Client: This site on an Actinomycetes VOC family protein mixes greasy helix and strand surfaces with acidic side chains. How can a nanobody cover the hydrocarbon while satisfying the polar groups?

Target: MLFTPGPGAERLASVAATLTVDDLSATQELLTDLGAEIVAPITVTPNGRRLIARHPDGATFEYVSH

Starting nanobody: EVQLVESGGGLVQPGGSLRLSCAASGFTLRRYLTAWYRQAPGKGRELVAGIFRNGLTFYADSVKGRFTISRDNAKNTLYLQMNSLRPEDTAVYYCAATGGLSGGGGAAVTYWGQGTLVTVSS

This is the structural model for those sequences.
Amino acid sequence: MLFTPGPGAERLASVAATLTVDDLSATQELLTDLGAEIVAPITVTPNGRRLIARHPDGATFEYVSH
Amino acid sequence: EVQLVESGGGLVQPGGSLRLSCAASGFTLRRYLTAWYRQAPGKGRELVAGIFRNGLTFYADSVKGRFTISRDNAKNTLYLQMNSLRPEDTAVYYCAATGGLSGGGGAAVTYWGQGTLVTVSS
Repeated sequence: MLFTPGPGAERLASVAATLTVDDLSATQELLTDLGAEIVAPITVTPNGRRLIARHPDGATFEYVSH
Repeated sequence: EVQLVESGGGLVQPGGSLRLSCAASGFTLRRYLTAWYRQAPGKGRELVAGIFRNGLTFYADSVKGRFTISRDNAKNTLYLQMNSLRPEDTAVYYCAATGGLSGGGGAAVTYWGQGTLVTVSS
């Protein structure tokens, strides 16, 4: 099986967990203040919105909201 | 000395409830991203729920609606209320606190507790 990972596919494949939050814009600000890296920006999805961030400890998470 | 001490774990039947506590000393929890992680035997540690400095909470999909994270700033204590427990919630639960930058460009520090065991079994 051959994979050609793109930026979005690679980020999703390495995500440690999907986390639900009520306010993605506030979450992005708090993550940035924490020193996290925004790996994928807030993007509209069929079920709402999401962002992907790498926490300062190296773990990558997907944050979703409706 | 910085310390996080978890308590409240135990044996409970499926459908039951437990409340975990994490008492912090040597630092102020409210200044940190604080969270509960869990690790089942033979598995990696996974993030369960967290609360940002401003009080905004987040949850893993597997526990949303069953678990509630909260923080008592006066007691410097983080809580996890666990309802409708299932056998797959069996794990050692860890309290963690991740600080923001303490200076220009430095990595955040994460403090960990020693864990409290939760066993969900008939």

Consultant: The structures are modelled, so every binding effect is a prediction, not a measurement. Numbering runs sequentially along each chain, without an antibody scheme. Initially, binder F52, L56 and F58 in CDR2 cover hydrophobic surface, binder Y59 and D61 hydrogen-bond to target T20, and binder R53 pairs with target D33.

Client: Would A108→G tighten or loosen the grip on the target?

Consultant: Loosen it, the predictions say. This CDR3 alanine rests on target P56, whereas glycine holds no stable contact. The binder shifts, gaining contacts with target T18, L31 and H55 but losing packing against L34, F61 and Y63.

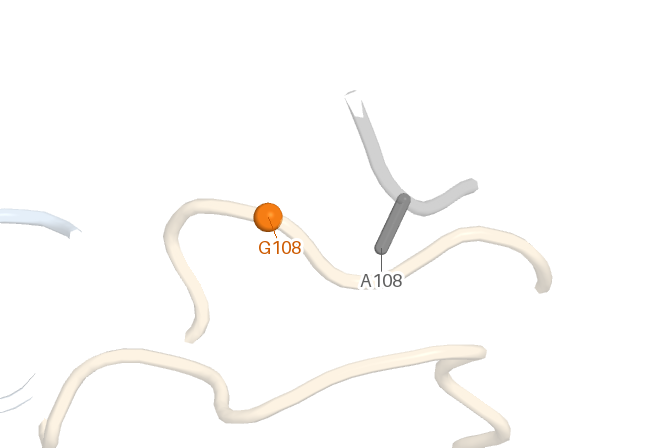
A108→G, with no target residue near enough to draw; close-ups show old side chains gray, new ones orange and target residues blue. Here and below, any dashes link polar atoms that lie close in one sampled model; only those that persist from model to model count as bonds in the text.

Client: Predict the consequence of A107→P for target engagement.

Consultant: Probably weaker engagement. Neither residue has a lasting target contact, but binder T98 leaves target L34. Proline may restrict the shape of CDR3.

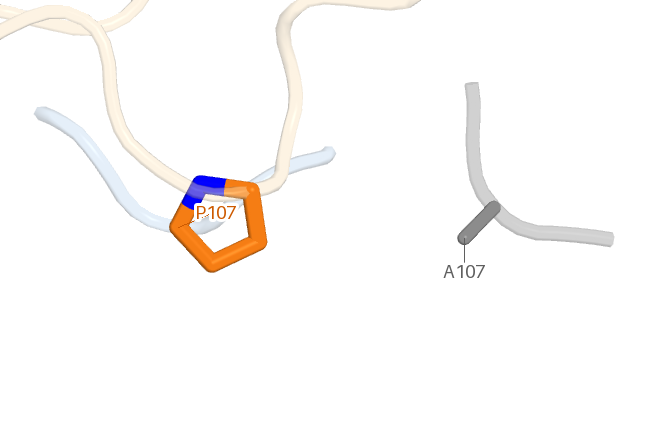
A107→P, with no target residue near enough to draw.

Client: Is binding increased, decreased or unchanged with F52→Y?

Consultant: Predicted to be greatly decreased. The phenylalanine nestles among target T27, L30, L31 and Y63, and the tyrosine variant has no reliable placement. Its hydroxyl may be costly to bury there.

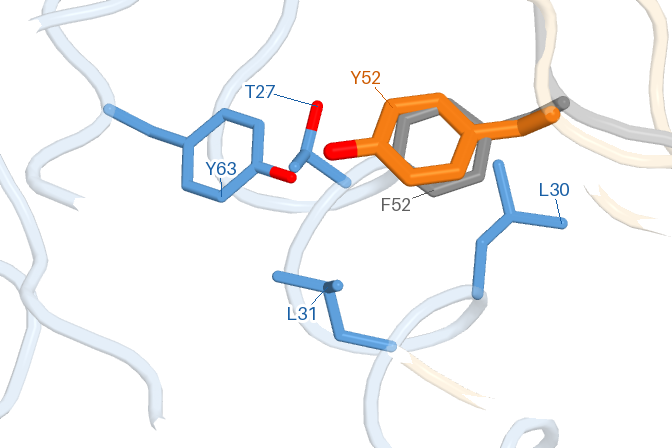
F52→Y beside target T27, L30, L31 and Y63.

Client: State whether N54→I + L56→V + T98→Y is favourable or unfavourable for binding.

Consultant: Strongly unfavourable, as modelled. Binder N54 originally touches target L30, binder L56 spans target V21, T27 and L30, and binder T98 meets target L34. No convincing complex emerges, and no single change can be blamed.

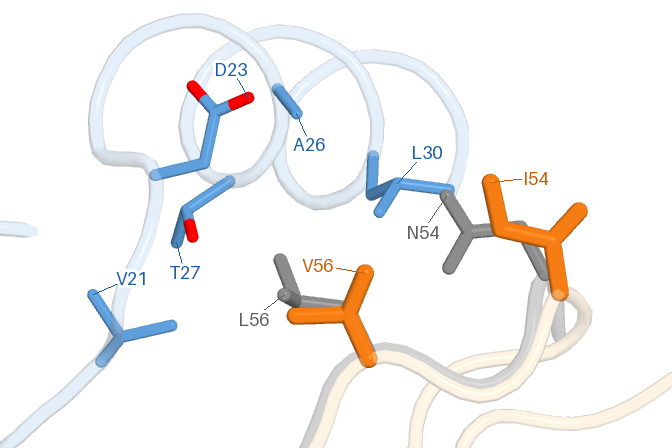
L56→V and N54→I beside target V21, T27 and L30.

Client: Might F52→P + R53→Y + Y59→F bind more poorly?

Consultant: Yes, much poorer binding is expected, with no dependable pose. The binder gives up the F52 ring and the charge that pairs with target D33. Binder Y59 bonds through its backbone, which phenylalanine could also do, but the individual effects remain unresolved.

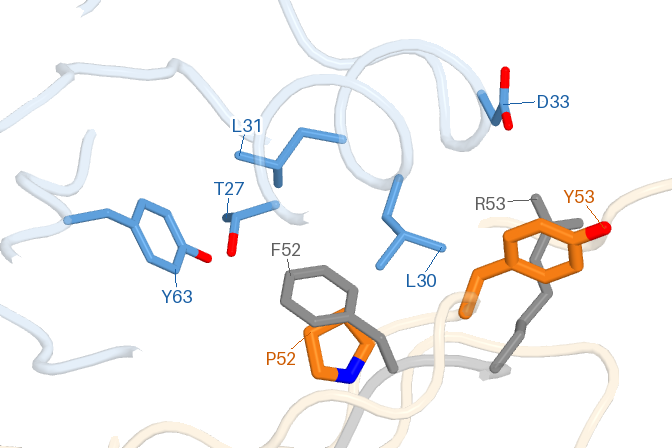
F52→P and R53→Y beside target T27, L30, L31, D33 and Y63.

Client: What happens to binding with F52→V + L56→V + A108→Y?

Consultant: It probably deteriorates sharply. Side chains covering target T27 and L30 shrink, while the one against target P56 grows. Lost packing or crowding could explain why the binder's placement becomes uncertain.

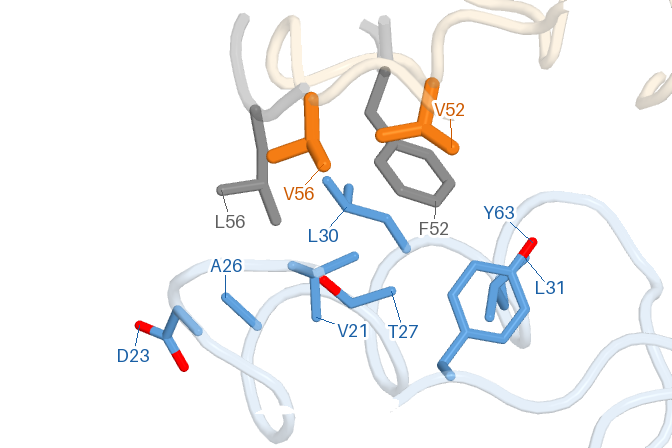
L56→V and F52→V beside target V21, T27, L30, L31 and Y63.

Client: Would F52→L tighten or loosen the grip?

Consultant: It should loosen it greatly, and no trustworthy pose appears. Leucine is still greasy, so the pocket around target L31 and Y63 seems to need phenylalanine's size or flat shape too.

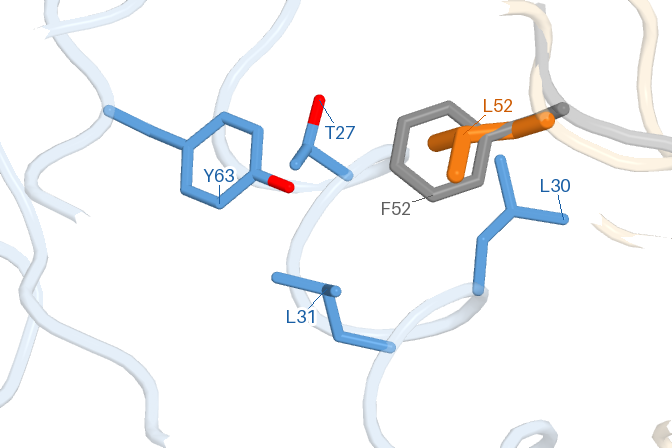
F52→L beside target T27, L30, L31 and Y63.

Client: What do you predict for engagement with F58→R?

Consultant: Probably far weaker engagement. The original ring lies across target L19, V21 and Y63. Arginine brings a long, charged side chain to that hydrophobic patch, which may be why it yields no credible complex.

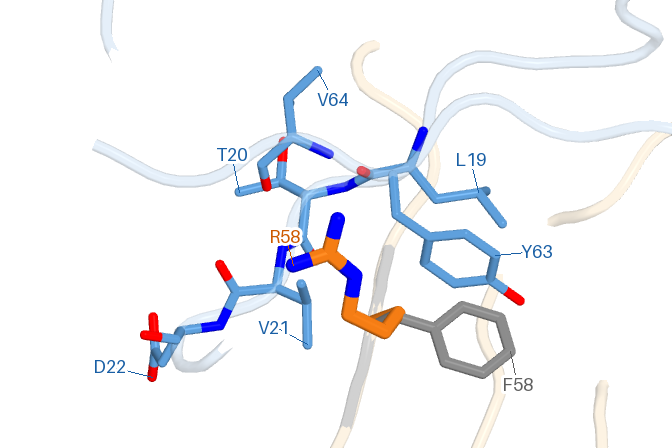
F58→R beside target L19, V21, D22 and Y63.

Client: Classify the effect of F58→Y on binding.

Consultant: Greatly decreased, by prediction, with the pose unresolved. Only a hydroxyl is added, suggesting that the same strand surface has little room for extra length or buried polarity.

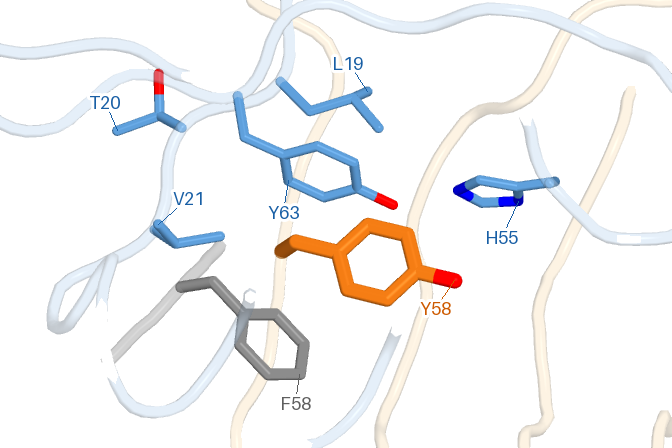
F58→Y beside target L19, V21, H55 and Y63.

Client: Is T98→F favourable or unfavourable?

Consultant: It is computed to be very unfavourable. The CDR3 threonine touches target L34, while the variant finds no settled position. A ring may be too bulky, even beside a leucine. The starting nanobody remains the best design so far.

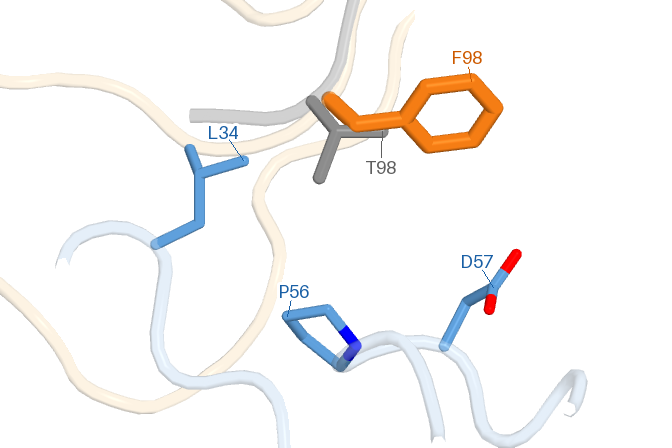
T98→F beside target L34, P56 and D57.

Client: Might F58→A + A108→G + V109→K be expected to bind more poorly?

Consultant: No; it is predicted to bind better, and becomes the best design so far. Binder A58 keeps target L19 but releases V21 and Y63. Binder G108 only grazes target P56 and D57, and position 109 still has no stable partner.

Elsewhere, binder T110 gains packing and a hydrogen bond with target D57, while binder L56 leaves target T27 and binder T98 leaves target L34. The new bond may compensate, but no single change earns the credit. Since A108→G alone does worse, context seems to matter.

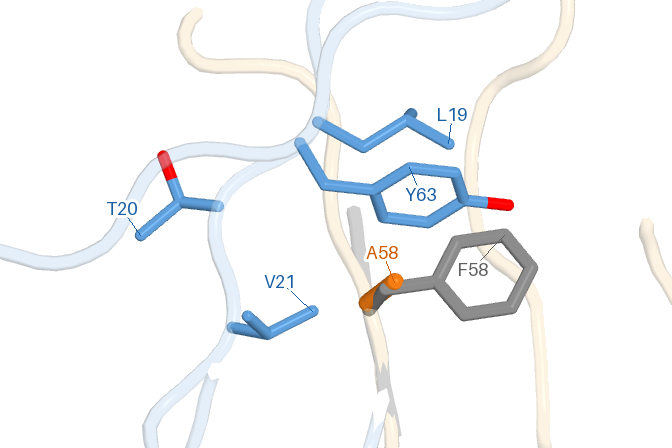
F58→A beside target L19, T20, V21 and Y63.

Client: What happens when that binder also carries G100→R?

Consultant: Predicted binding improves, and the change is kept. In CDR3, the glycine brushes target L34 and the arginine brushes target G35. Such faint contacts don't explain the gain, though positive charge may suit this acidic site.

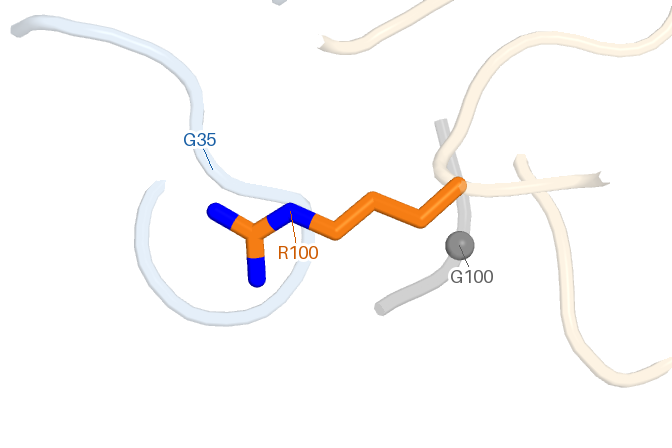
G100→R beside target G35.

Client: Would R53→K tighten or loosen the grip?

Consultant: Neither, going by the predictions, so arginine stays. Lysine still lies against target L30 but loses the salt bridge to target D33, suggesting that the bridge is dispensable here.

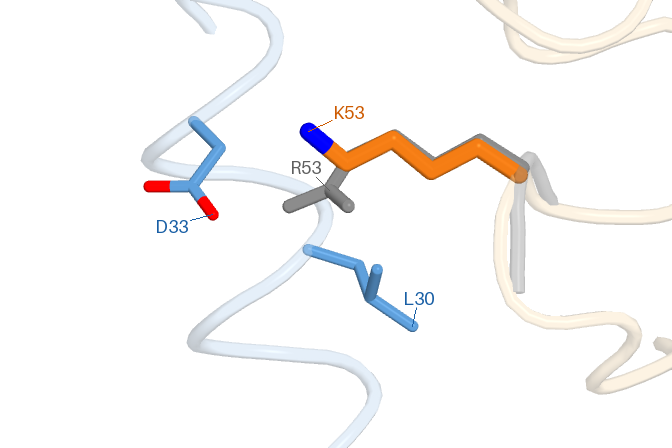
R53→K beside target L30 and D33.

Client: Predict how L33→H affects engagement.

Consultant: Much weaker engagement is expected. The CDR1 leucine touches target L34; histidine keeps that, reaches target L30 and hydrogen-bonds to target D33. But the binder shifts, separating its T98 from target P56 and its T110 from target D57. Those losses apparently outweigh the local gains.

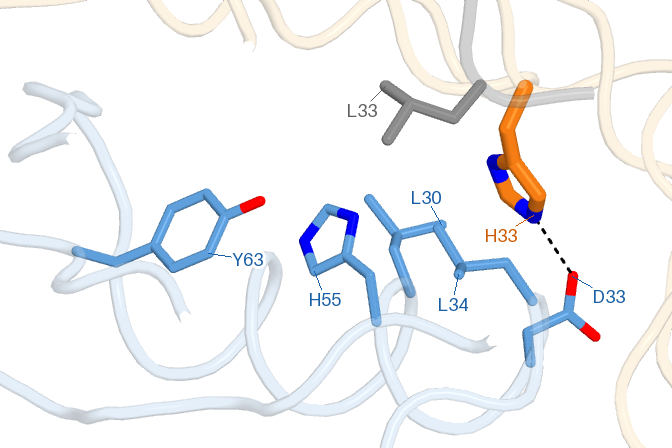
L33→H beside target L30, D33 and L34.

Client: Is binding increased, decreased or unchanged with A58→N?

Consultant: Decreased, as modelled. Asparagine reaches beyond target L19 to V21 and Y63. Binder F52 gains target L34, and binder L56 trades target L30 for D23 and T27. However, binder T110 loses its hydrogen bond to target D57. That loss, or a polar amide on hydrophobic surface, may be the cost.

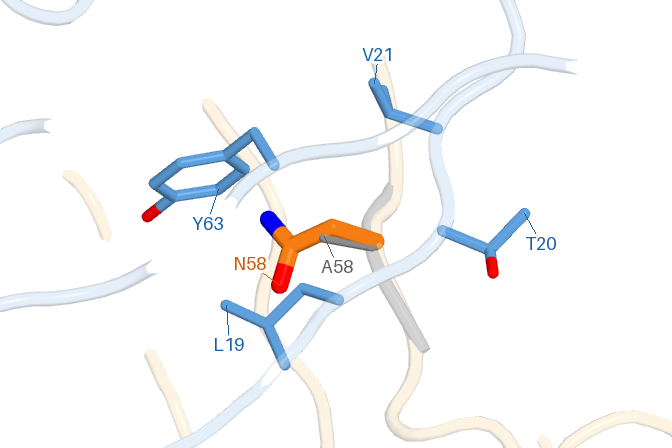
A58→N beside target L19, T20, V21 and Y63.

Client: Would you call N54→W favourable or unfavourable?

Consultant: Highly unfavourable in the predictions. The small CDR2 asparagine rests against target L30, and tryptophan leaves no reliable arrangement. Its bulk may crowd the target helix or distort the binder loop.

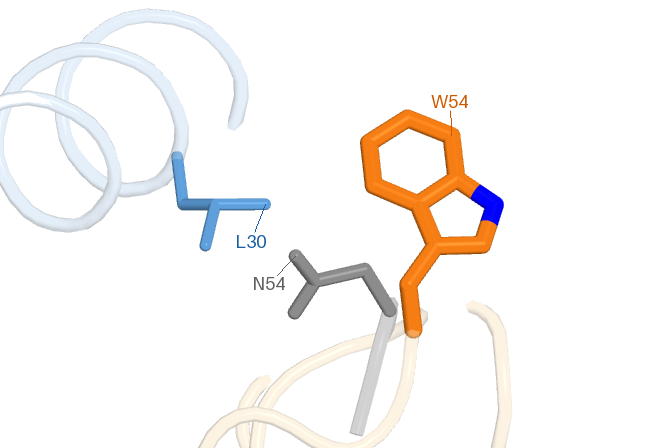
N54→W beside target L30.

Client: Might the T34→S variant bind more poorly?

Consultant: No; better binding is expected, and the change is kept. Neither side chain at this CDR1 position steadily touches the target, so contacts don't explain the result.

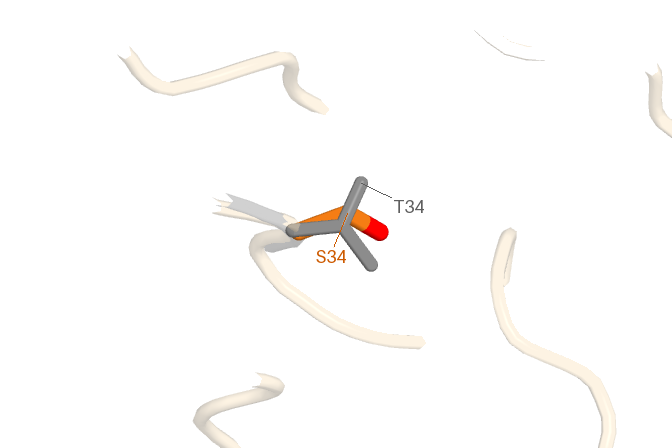
T34→S, with no target residue near enough to draw.

Client: Which design is best overall?

Consultant: The one carrying T34→S + F58→A + G100→R + A108→G + V109→K. It is predicted to bind far better than the start, with a confidently modelled interface.

Final nanobody: EVQLVESGGGLVQPGGSLRLSCAASGFTLRRYLSAWYRQAPGKGRELVAGIFRNGLTAYADSVKGRFTISRDNAKNTLYLQMNSLRPEDTAVYYCAATGRLSGGGGAGKTYWGQGTLVTVSS

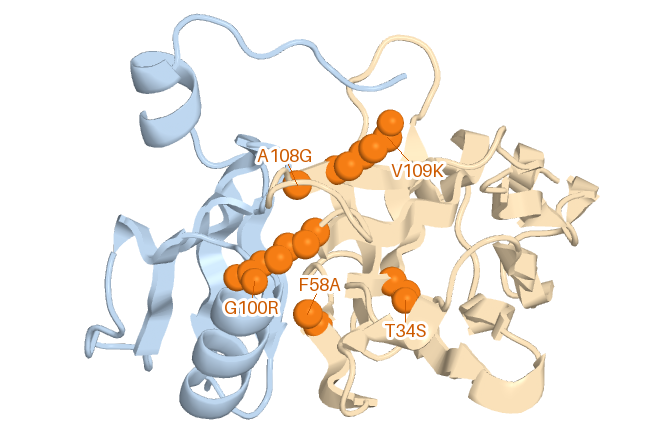
The final complex, with the target pale blue, the binder pale orange and side chains that differ from the start as orange spheres.

Client: So what does this target want from a binder?

Consultant: The predictions favor closely fitted hydrophobic side chains: binder F52 among target T27, L30, L31 and Y63, binder L56 on target V21 and L30, and binder L33 on target L34. Framework L47 covers target L19 and F61.

Around these, binder Y59 and D61 hydrogen-bond to target T20, and binder T110 to target D57. Binder T98 ends up against target P56, and binder R100 against target L34 and G35. Binder position 53 accepts arginine or lysine, 34 prefers serine to threonine, and alanine suits 58, at least alongside G108 and K109.

The predictions argue against replacing binder F52, placing large rings at 54 or 98, adding polar groups at 58, or putting proline at 107. They also disfavor new local contacts that come at the expense of CDR3's hold on target D57.